# Design review: a minibinder for a bacterial PilZ domain-containing protein

The target was a bacterial PilZ domain-containing protein.

Target sequence: MAYTGPERRRYPRIDGRFVVSYRLLDDENNVDVTQTKNLSIGGLLFTTNRPFEVGSNIALEIRLPYDRSPIMLICKVVDSREITKNLIYDTRVKFIATDKRHIKTLSQTVDFYLKKGDTK

Starting binder sequence: MSEEERRILRFLGVLRDMIEEGYHPENVIGIIAKFLRSVDPSIAYRIVKEVDDPELKFVKKLVEEAYEYYKKNGGKPLTEEEIREAYEKVKQ

In silico complex, binder last:
Amino acid sequence: MAYTGPERRRYPRIDGRFVVSYRLLDDENNVDVTQTKNLSIGGLLFTTNRPFEVGSNIALEIRLPYDRSPIMLICKVVDSREITKNLIYDTRVKFIATDKRHIKTLSQTVDFYLKKGDTK
Amino acid sequence: MSEEERRILRFLGVLRDMIEEGYHPENVIGIIAKFLRSVDPSIAYRIVKEVDDPELKFVKKLVEEAYEYYKKNGGKPLTEEEIREAYEKVKQ
Repeated sequence: MAYTGPERRRYPRIDGRFVVSYRLLDDENNVDVTQTKNLSIGGLLFTTNRPFEVGSNIALEIRLPYDRSPIMLICKVVDSREITKNLIYDTRVKFIATDKRHIKTLSQTVDFYLKKGDTK
Repeated sequence: MSEEERRILRFLGVLRDMIEEGYHPENVIGIIAKFLRSVDPSIAYRIVKEVDDPELKFVKKLVEEAYEYYKKNGGKPLTEEEIREAYEKVKQ
């Protein structure tokens, strides 16, 4: 756990390659599929094939091995940094809207992996 | 290589990981349906024809079958129903 203050508190983060599908909220037809680098109950870092402008809204779905359906989230881009020129970006988002049921699933997932000590 | 081709190759890599990790089949078909609707099915078809990975054999068959629906619908974007119909046909 890196930080736990109210506004500057960070939720515990787990390192992991979770499968996500995502699109710009306003672009229903351009879905892409990738994996995260880390995840918390408040946001995630994932690999994208292009940069995204800070403040962009993303519809994102997290898919886990034991679940039949994804965790569905609306996110806002907080950073997008080039890793490999014009090919690979690290994009960070914060969650801004989700169903209460999905928040519970997300929290349980994060708690499960924290207890395993899985930081990869 | 085009951006779309790179997207499809990344997608195939993610699918391979999902299959290897034992993801629930309904979750796998769900993500396939979302992705295949976002790419040109003819490009996806051409890429999967070159796939030799036995762990991707089912995915290859599914994309090939989805391409048949694409040809029959006059080249319109695939619907989720068409992709799920292709899935049911291939999984038998």

All structures and binding changes described here were computed, and none was checked by measurement.

## V14I

V14I left predicted binding essentially unchanged. In the binder's first helix, V14 lay against target V19, V33, T34 and Q35. Isoleucine kept all but Q35, so its extra carbon appeared to add nothing useful. Elsewhere, binder E3 gained a hydrogen bond to target N49, while the losses included the salt bridge from binder D17 to target R17. The starting design remained the parent.

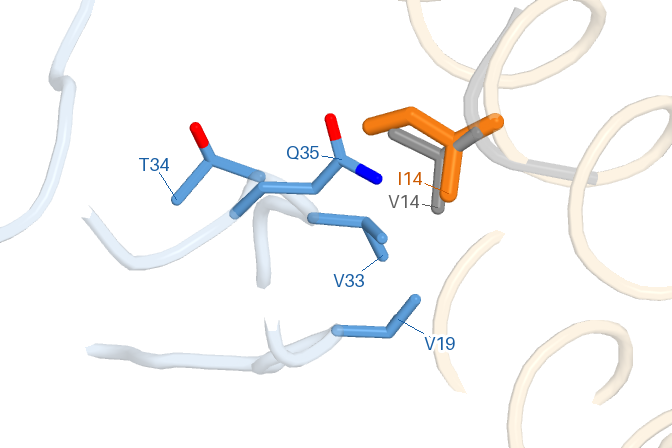
V14I beside target V19, V33, T34 and Q35, with the old side chain in gray, the new one in orange and target residues in blue. These views use one predicted model apiece and draw its polar contacts as dashes; the text follows the consensus of the predictions, so the two can differ.

## G22I+N27D+F35H

The G22I+N27D+F35H mutant ranked far worse than the parent and was dropped. In the binder's second helix, N27 had hydrogen-bonded to target R63 and the backbone of L64 and D67; aspartate exchanged that network for a salt bridge with R63. Binder F35 had covered target D32 and V33, whereas histidine only grazed V33. In the binder's loop, I22 found no steady partner. Any of these edits could have caused the decline.

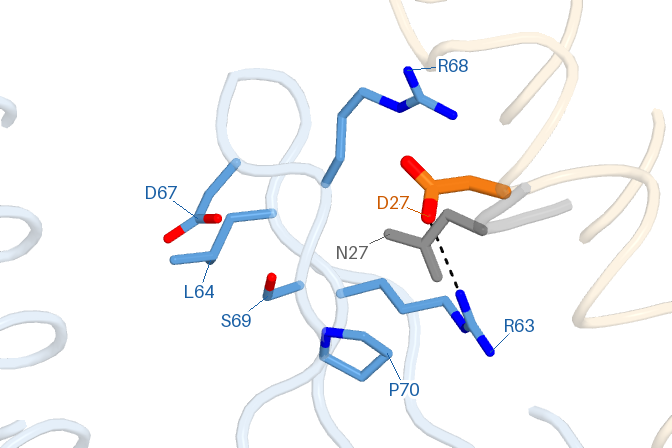
N27D with target R63, L64, D67 and R68.

## Y23E

Y23E sharply reduced predicted binding. From the loop between the first two helices, binder Y23 had nestled among target V19, R63, L64 and P65 and hydrogen-bonded to the R63 backbone. With glutamate, the binder could not be placed reliably. A shorter, charged side chain probably could not replace the ring on this largely nonpolar patch. Tyrosine was kept.

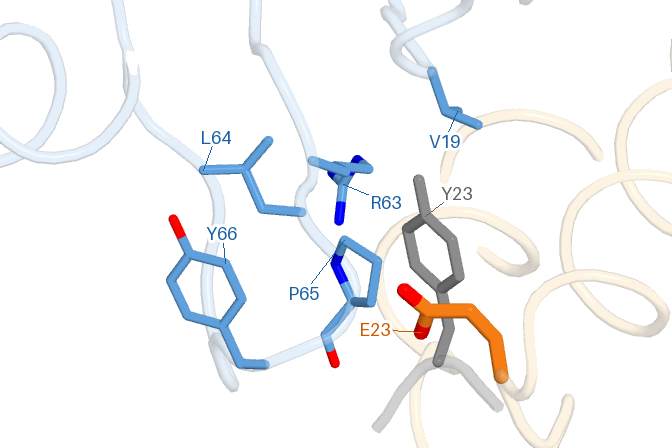
Y23E laid onto the parent's pose, near target V19, R63, L64 and P65.

## R6K+K34D+S38Y

With R6K+K34D+S38Y, the modelled interaction became much weaker. Binder K34, in the second helix, had formed a salt bridge with target E61. Aspartate reached target S21 and R63 but put a negative charge near E61, a plausible penalty that was not isolated. Binder Y38 touched target N29 and V31 without serine's hydrogen bond to the V31 backbone, while binder K6 preserved the contact with target L87. The parent stood.

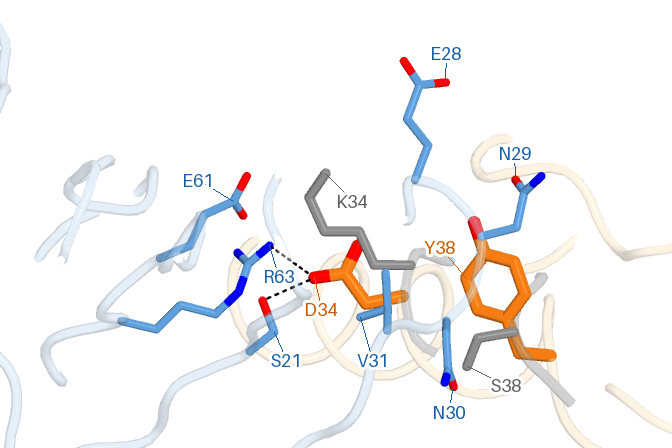
K34D and S38Y with target S21, N29, V31, E61 and R63.

## E21L+G22Q+F35H

Predicted binding was weaker for E21L+G22Q+F35H, which was set aside. Binder positions 21 and 22, where the first helix ended, only brushed target P65 before and after. Binder H35 still met target V33 but no longer D32, and binder N27 lost contact with target R68. The smaller, more polar ring may have covered the target strand less well, though its effect could not be separated from the other edits.

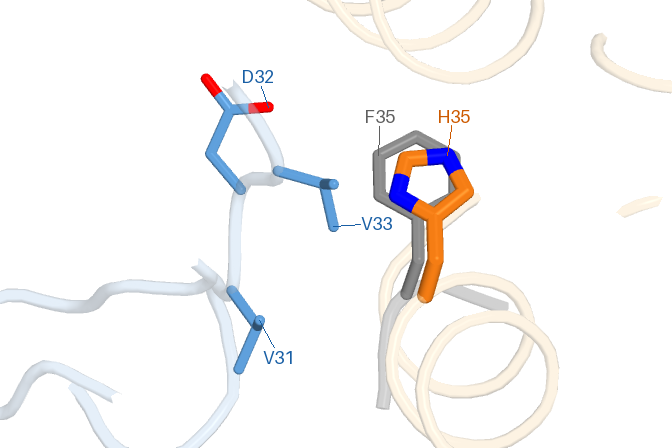
F35H next to target V31, D32 and V33.

## V14F+H24N+K34E

V14F+H24N+K34E ranked far worse and was not kept. No dependable pose emerged, leaving only the old contacts as clues. Phenylalanine may have crowded the site that binder V14 occupied between target V19 and V33 to Q35, and binder E34 may have repelled target E61. The loop edit also removed binder H24, which had rested on target R68.

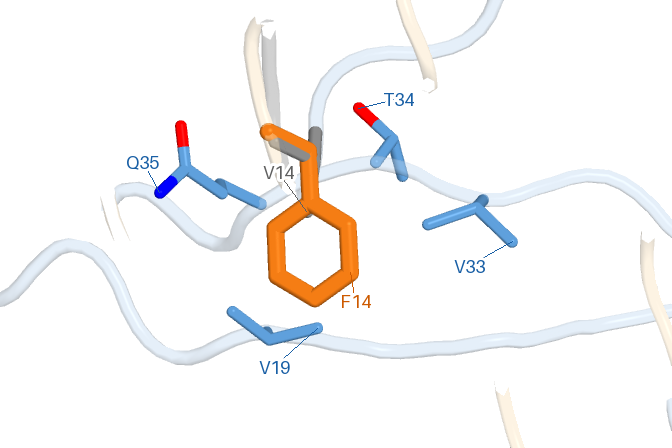
V14F superimposed on the parent's pose, with target V19, V33, T34 and Q35.

## E21T+I31D+F35N

Predicted binding was greatly reduced by E21T+I31D+F35N, so the parent was retained. In the second helix, binder I31 had contacted target S21, V33 and R63, and binder F35 had contacted target D32 and V33; binder E21 was peripheral. The mutant's placement was uncertain. Making both helix positions polar may have stripped too much hydrophobic cover from target V33.

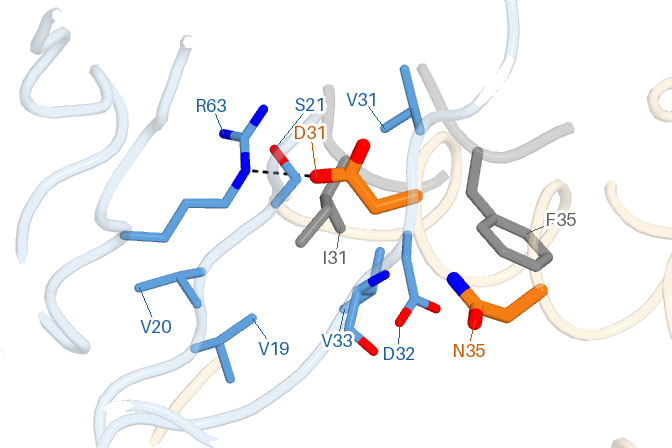
I31D and F35N with target S21, D32, V33 and R63.

## D17N+N27D+I31T

D17N+N27D+I31T improved predicted binding and became the new parent. Binder D27 formed salt bridges with target R63 and R68, a good electrostatic match for that basic pair. The smaller binder T31 retained only target V33, and binder N17 gave up aspartate's salt bridge with target R17. Elsewhere, binder R10 gained a salt bridge with target D32.

N27D had also appeared in a mutant that ranked far worse, where it paired with R63 alone. Its value may therefore have depended on its neighbours, and no single edit could take the credit.

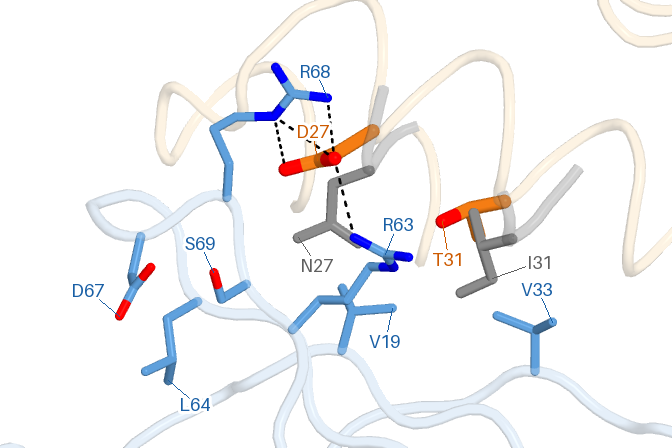
N27D and I31T with target V33, R63 and R68.

## E3N+R10K+H24F

Against the new parent, E3N+R10K+H24F ranked far worse and was discarded. In the first helix, binder R10 had engaged target D32, T34, N49 and the V33 backbone. Lysine held only D32 and N49, consistent with its more limited hydrogen bonding. Binder N3 lacked glutamate's salt bridge with target R50. Binder F24 spread over target Y66, D67 and R68, but that broader contact did not rescue the combination.

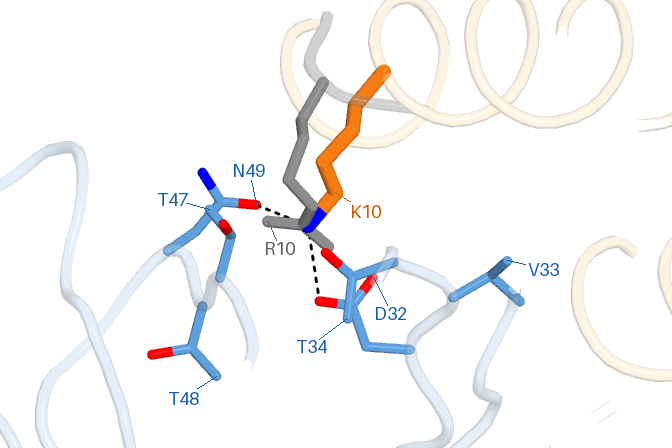
R10K among target D32, V33, T34 and N49.

## R7D+R10N+K34W

The modelled interaction was far weaker with R7D+R10N+K34W, and the parent stayed. Binder R7 and R10 had formed salt bridges with target D32, as binder K34 had with target E61. The mutant had no trustworthy bound arrangement. Removing these positive charges, while adding an acid near D32, probably spoiled the match to the target's acidic residues.

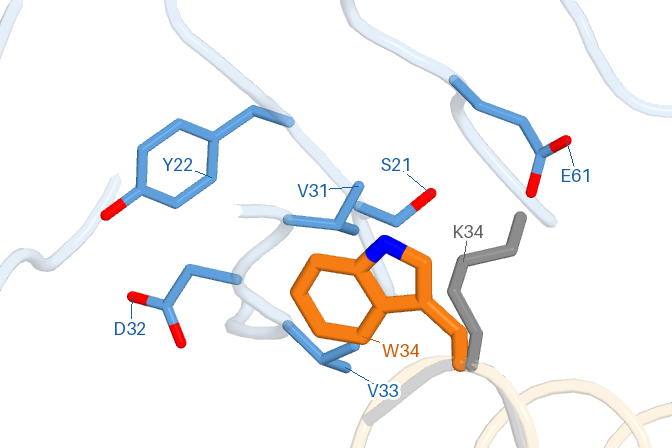
K34W laid onto the parent's pose, beside target S21, V31, V33 and E61.

## R7Y+G22A+Y23F

R7Y+G22A+Y23F gave much weaker predicted binding and was dropped. The binder adopted a different pose, with its Y7 against target R23, A59 and M72 and its F23 against target A97; binder A22 had no steady contact. The edits removed both the charge that paired with target D32 and the tyrosine hydroxyl available to the target backbone. Either loss could have undermined the earlier pose.

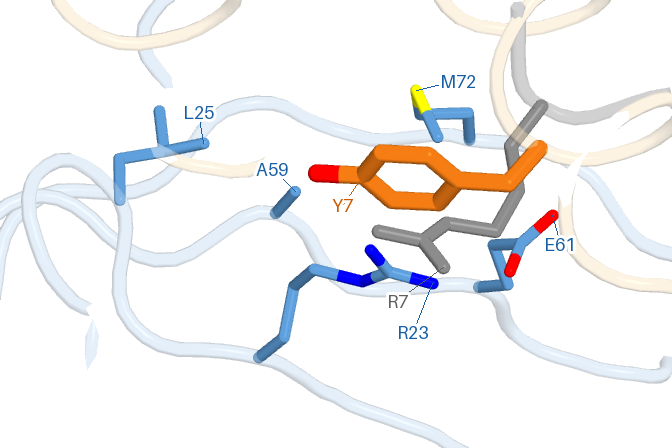
R7Y near target R23, A59 and M72, with the parent binder laid onto the mutant's pose.

## R6Y

R6Y strengthened the modelled interaction and was carried forward as the parent. In the first helix, binder R6 had touched target N49 and L87 and hydrogen-bonded to the N86 backbone. Tyrosine gave up that bond but kept N49 and L87 and added I88, suggesting that a ring suited this hydrophobic spot. Nearby, binder M1 settled against target L87 and binder E3 bonded to target N49, although binder R10, T31 and S38 each lost some contact.

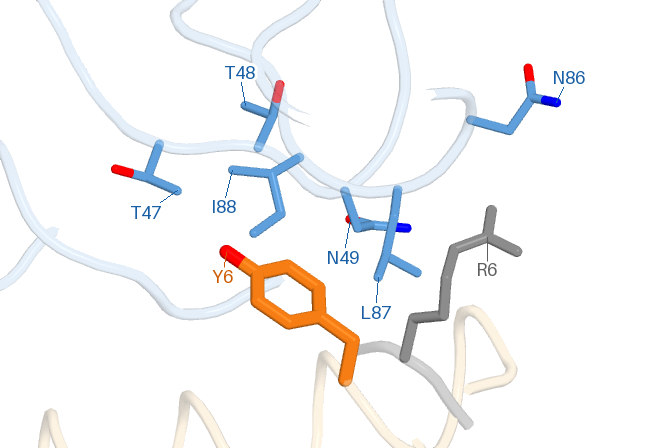
R6Y with target N49, N86, L87 and I88.

## F11R

F11R ranked far worse than the parent that now carried Y6. Binder F11, in the first helix, had leaned on target V33. Arginine instead formed a salt bridge with target D32 and a hydrogen bond with N49, while binder E3 lost its hold on N49. Another charge near D32 apparently could not compensate for the lost hydrophobic contact. Phenylalanine stayed.

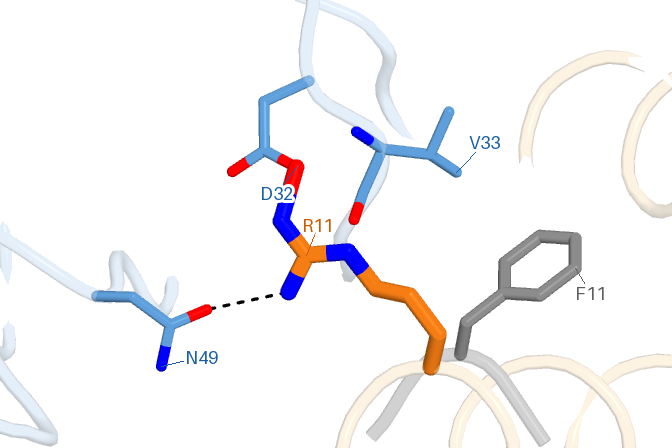
F11R beside target D32, V33 and N49.

## E3M

Predicted binding was reduced with E3M, and the edit was not adopted. Near the binder's N terminus, glutamate had hydrogen-bonded to target N49. Methionine lay against target N49 and L87 without that bond, and binder M1 no longer reached L87. The position seemed better served by a polar contact than by added nonpolar surface.

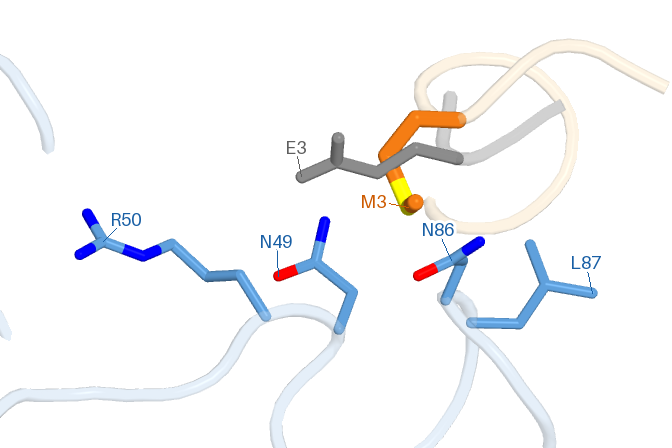
E3M with target N49, R50, N86 and L87.

## N17D+H24S+E82Q

The N17D+H24S+E82Q mutant ranked worse, leaving the parent in place. In that parent, binder N17 hydrogen-bonded to both the side chain and backbone of target R17. Aspartate restored the original salt bridge with R17 and hydrogen bond with target Q35. Binder S24 lost histidine's contact with target R68, and binder position 82 stayed off the interface. The reversion or the shortened loop residue could have been responsible.

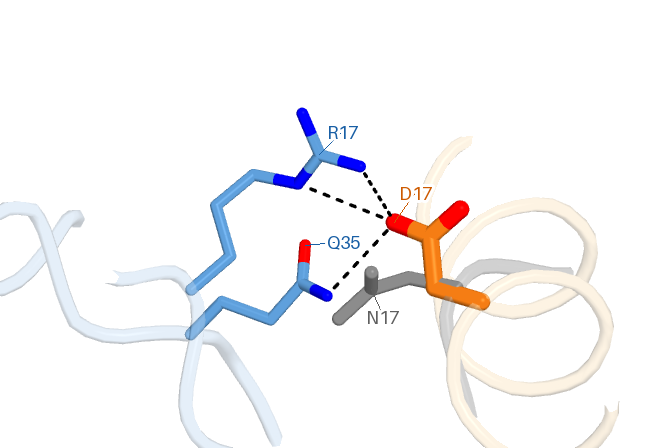
N17D with target R17 and Q35.

## R10D+E21R+Y23Q

R10D+E21R+Y23Q made the modelled interaction much weaker and was set aside. The complex could not be modelled with confidence. Binder D10 put an acid where arginine had paired with target D32 and bonded to the V33 and T47 backbone. Binder Q23 lacked the ring that had met target V19, L64 and P65. Both seemed likelier causes than the edit at peripheral position 21.

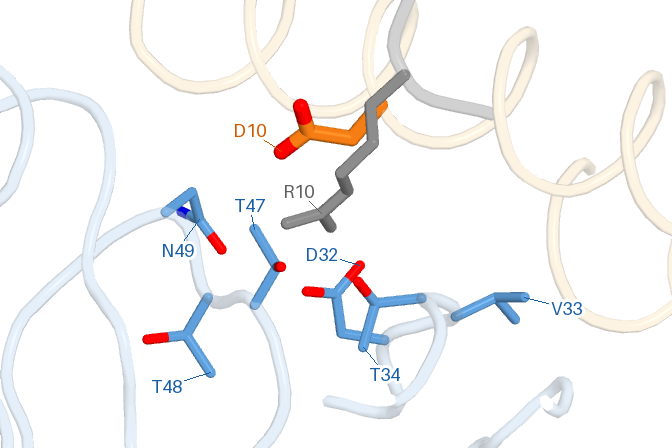
R10D superimposed on the parent's pose, with target D32, V33, T34 and T47.

## R7K+D27N+E81S

Predicted binding was far weaker for R7K+D27N+E81S, which was not retained. Binder K7 still touched target N49 but, despite its charge, missed the salt bridge with D32. Binder N27 hydrogen-bonded to target R63 and the D67 backbone in place of the salt bridges with R63 and R68. Binder position 81 had no steady contact either way. Losing charge pairs on both helices was a plausible explanation.

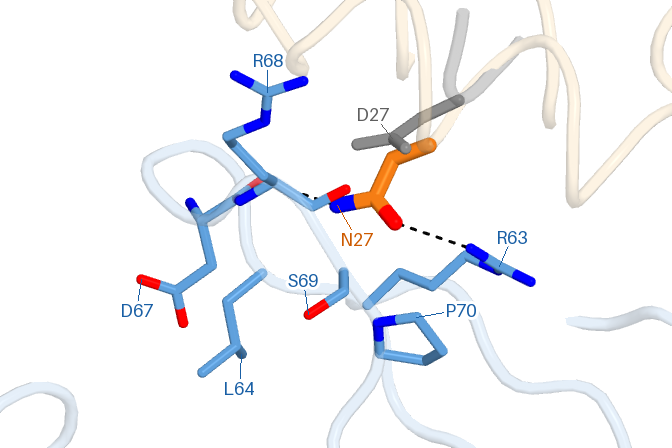
D27N near target R63, D67 and R68.

## K34A

K34A reduced predicted binding, so lysine was kept. Binder K34 had stretched along target V31 and V33, hydrogen-bonded to S21 and paired with E61. Alanine only skimmed S21 and V33. Lysine's reach and charge therefore appeared to outweigh any repulsion from nearby target R63.

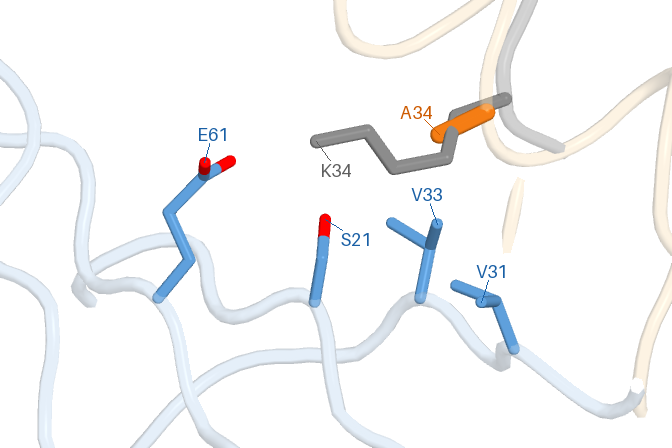
K34A with target S21, V31, V33 and E61.

## The design with R6Y+D17N+N27D+I31T

The best design carried R6Y+D17N+N27D+I31T. It ranked far better than the start, and its interface was predicted with confidence.

Final binder sequence: MSEEEYRILRFLGVLRNMIEEGYHPEDVIGTIAKFLRSVDPSIAYRIVKEVDDPELKFVKKLVEEAYEYYKKNGGKPLTEEEIREAYEKVKQ

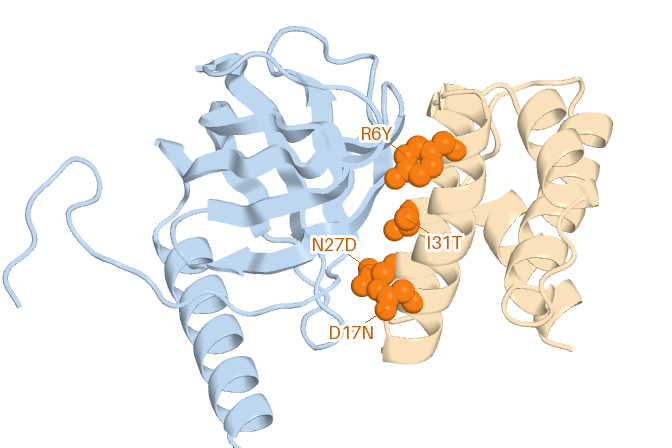
The whole final complex, with the target in pale blue, the binder in pale orange and side chains that differ from the start as orange spheres.

## What the predictions favored

The predictions favored a binder that covered the target's strand residues V19 and V33 with hydrophobic side chains, here F11, V14, M18 and F35. Tyrosines flanked this centre: binder Y6 against target L87 and I88, and binder Y23 against target V19 and R63 to P65. Single edits supported Y6, F11 and Y23, and position 14 accepted valine or isoleucine.

Around these contacts, the favored pattern matched the target's charges: arginines at binder 7 and 10 for target D32, lysine at binder 34 for target E61, and aspartate at binder 27 for target R63 and R68. Of these, only K34 was tested alone, and D27 was favored together with binder N17 and T31. Glutamate was preferred to methionine at binder 3, beside target N49.

The predictions argued against acids at binder 7, 10, 23 or 34, against removing the rings at 11 and 23, and against trimming K34. Lysine in place of R7 or R10, polar replacements for F35 and substitutions of H24 also appeared only in mutants that ranked worse, though always alongside other edits.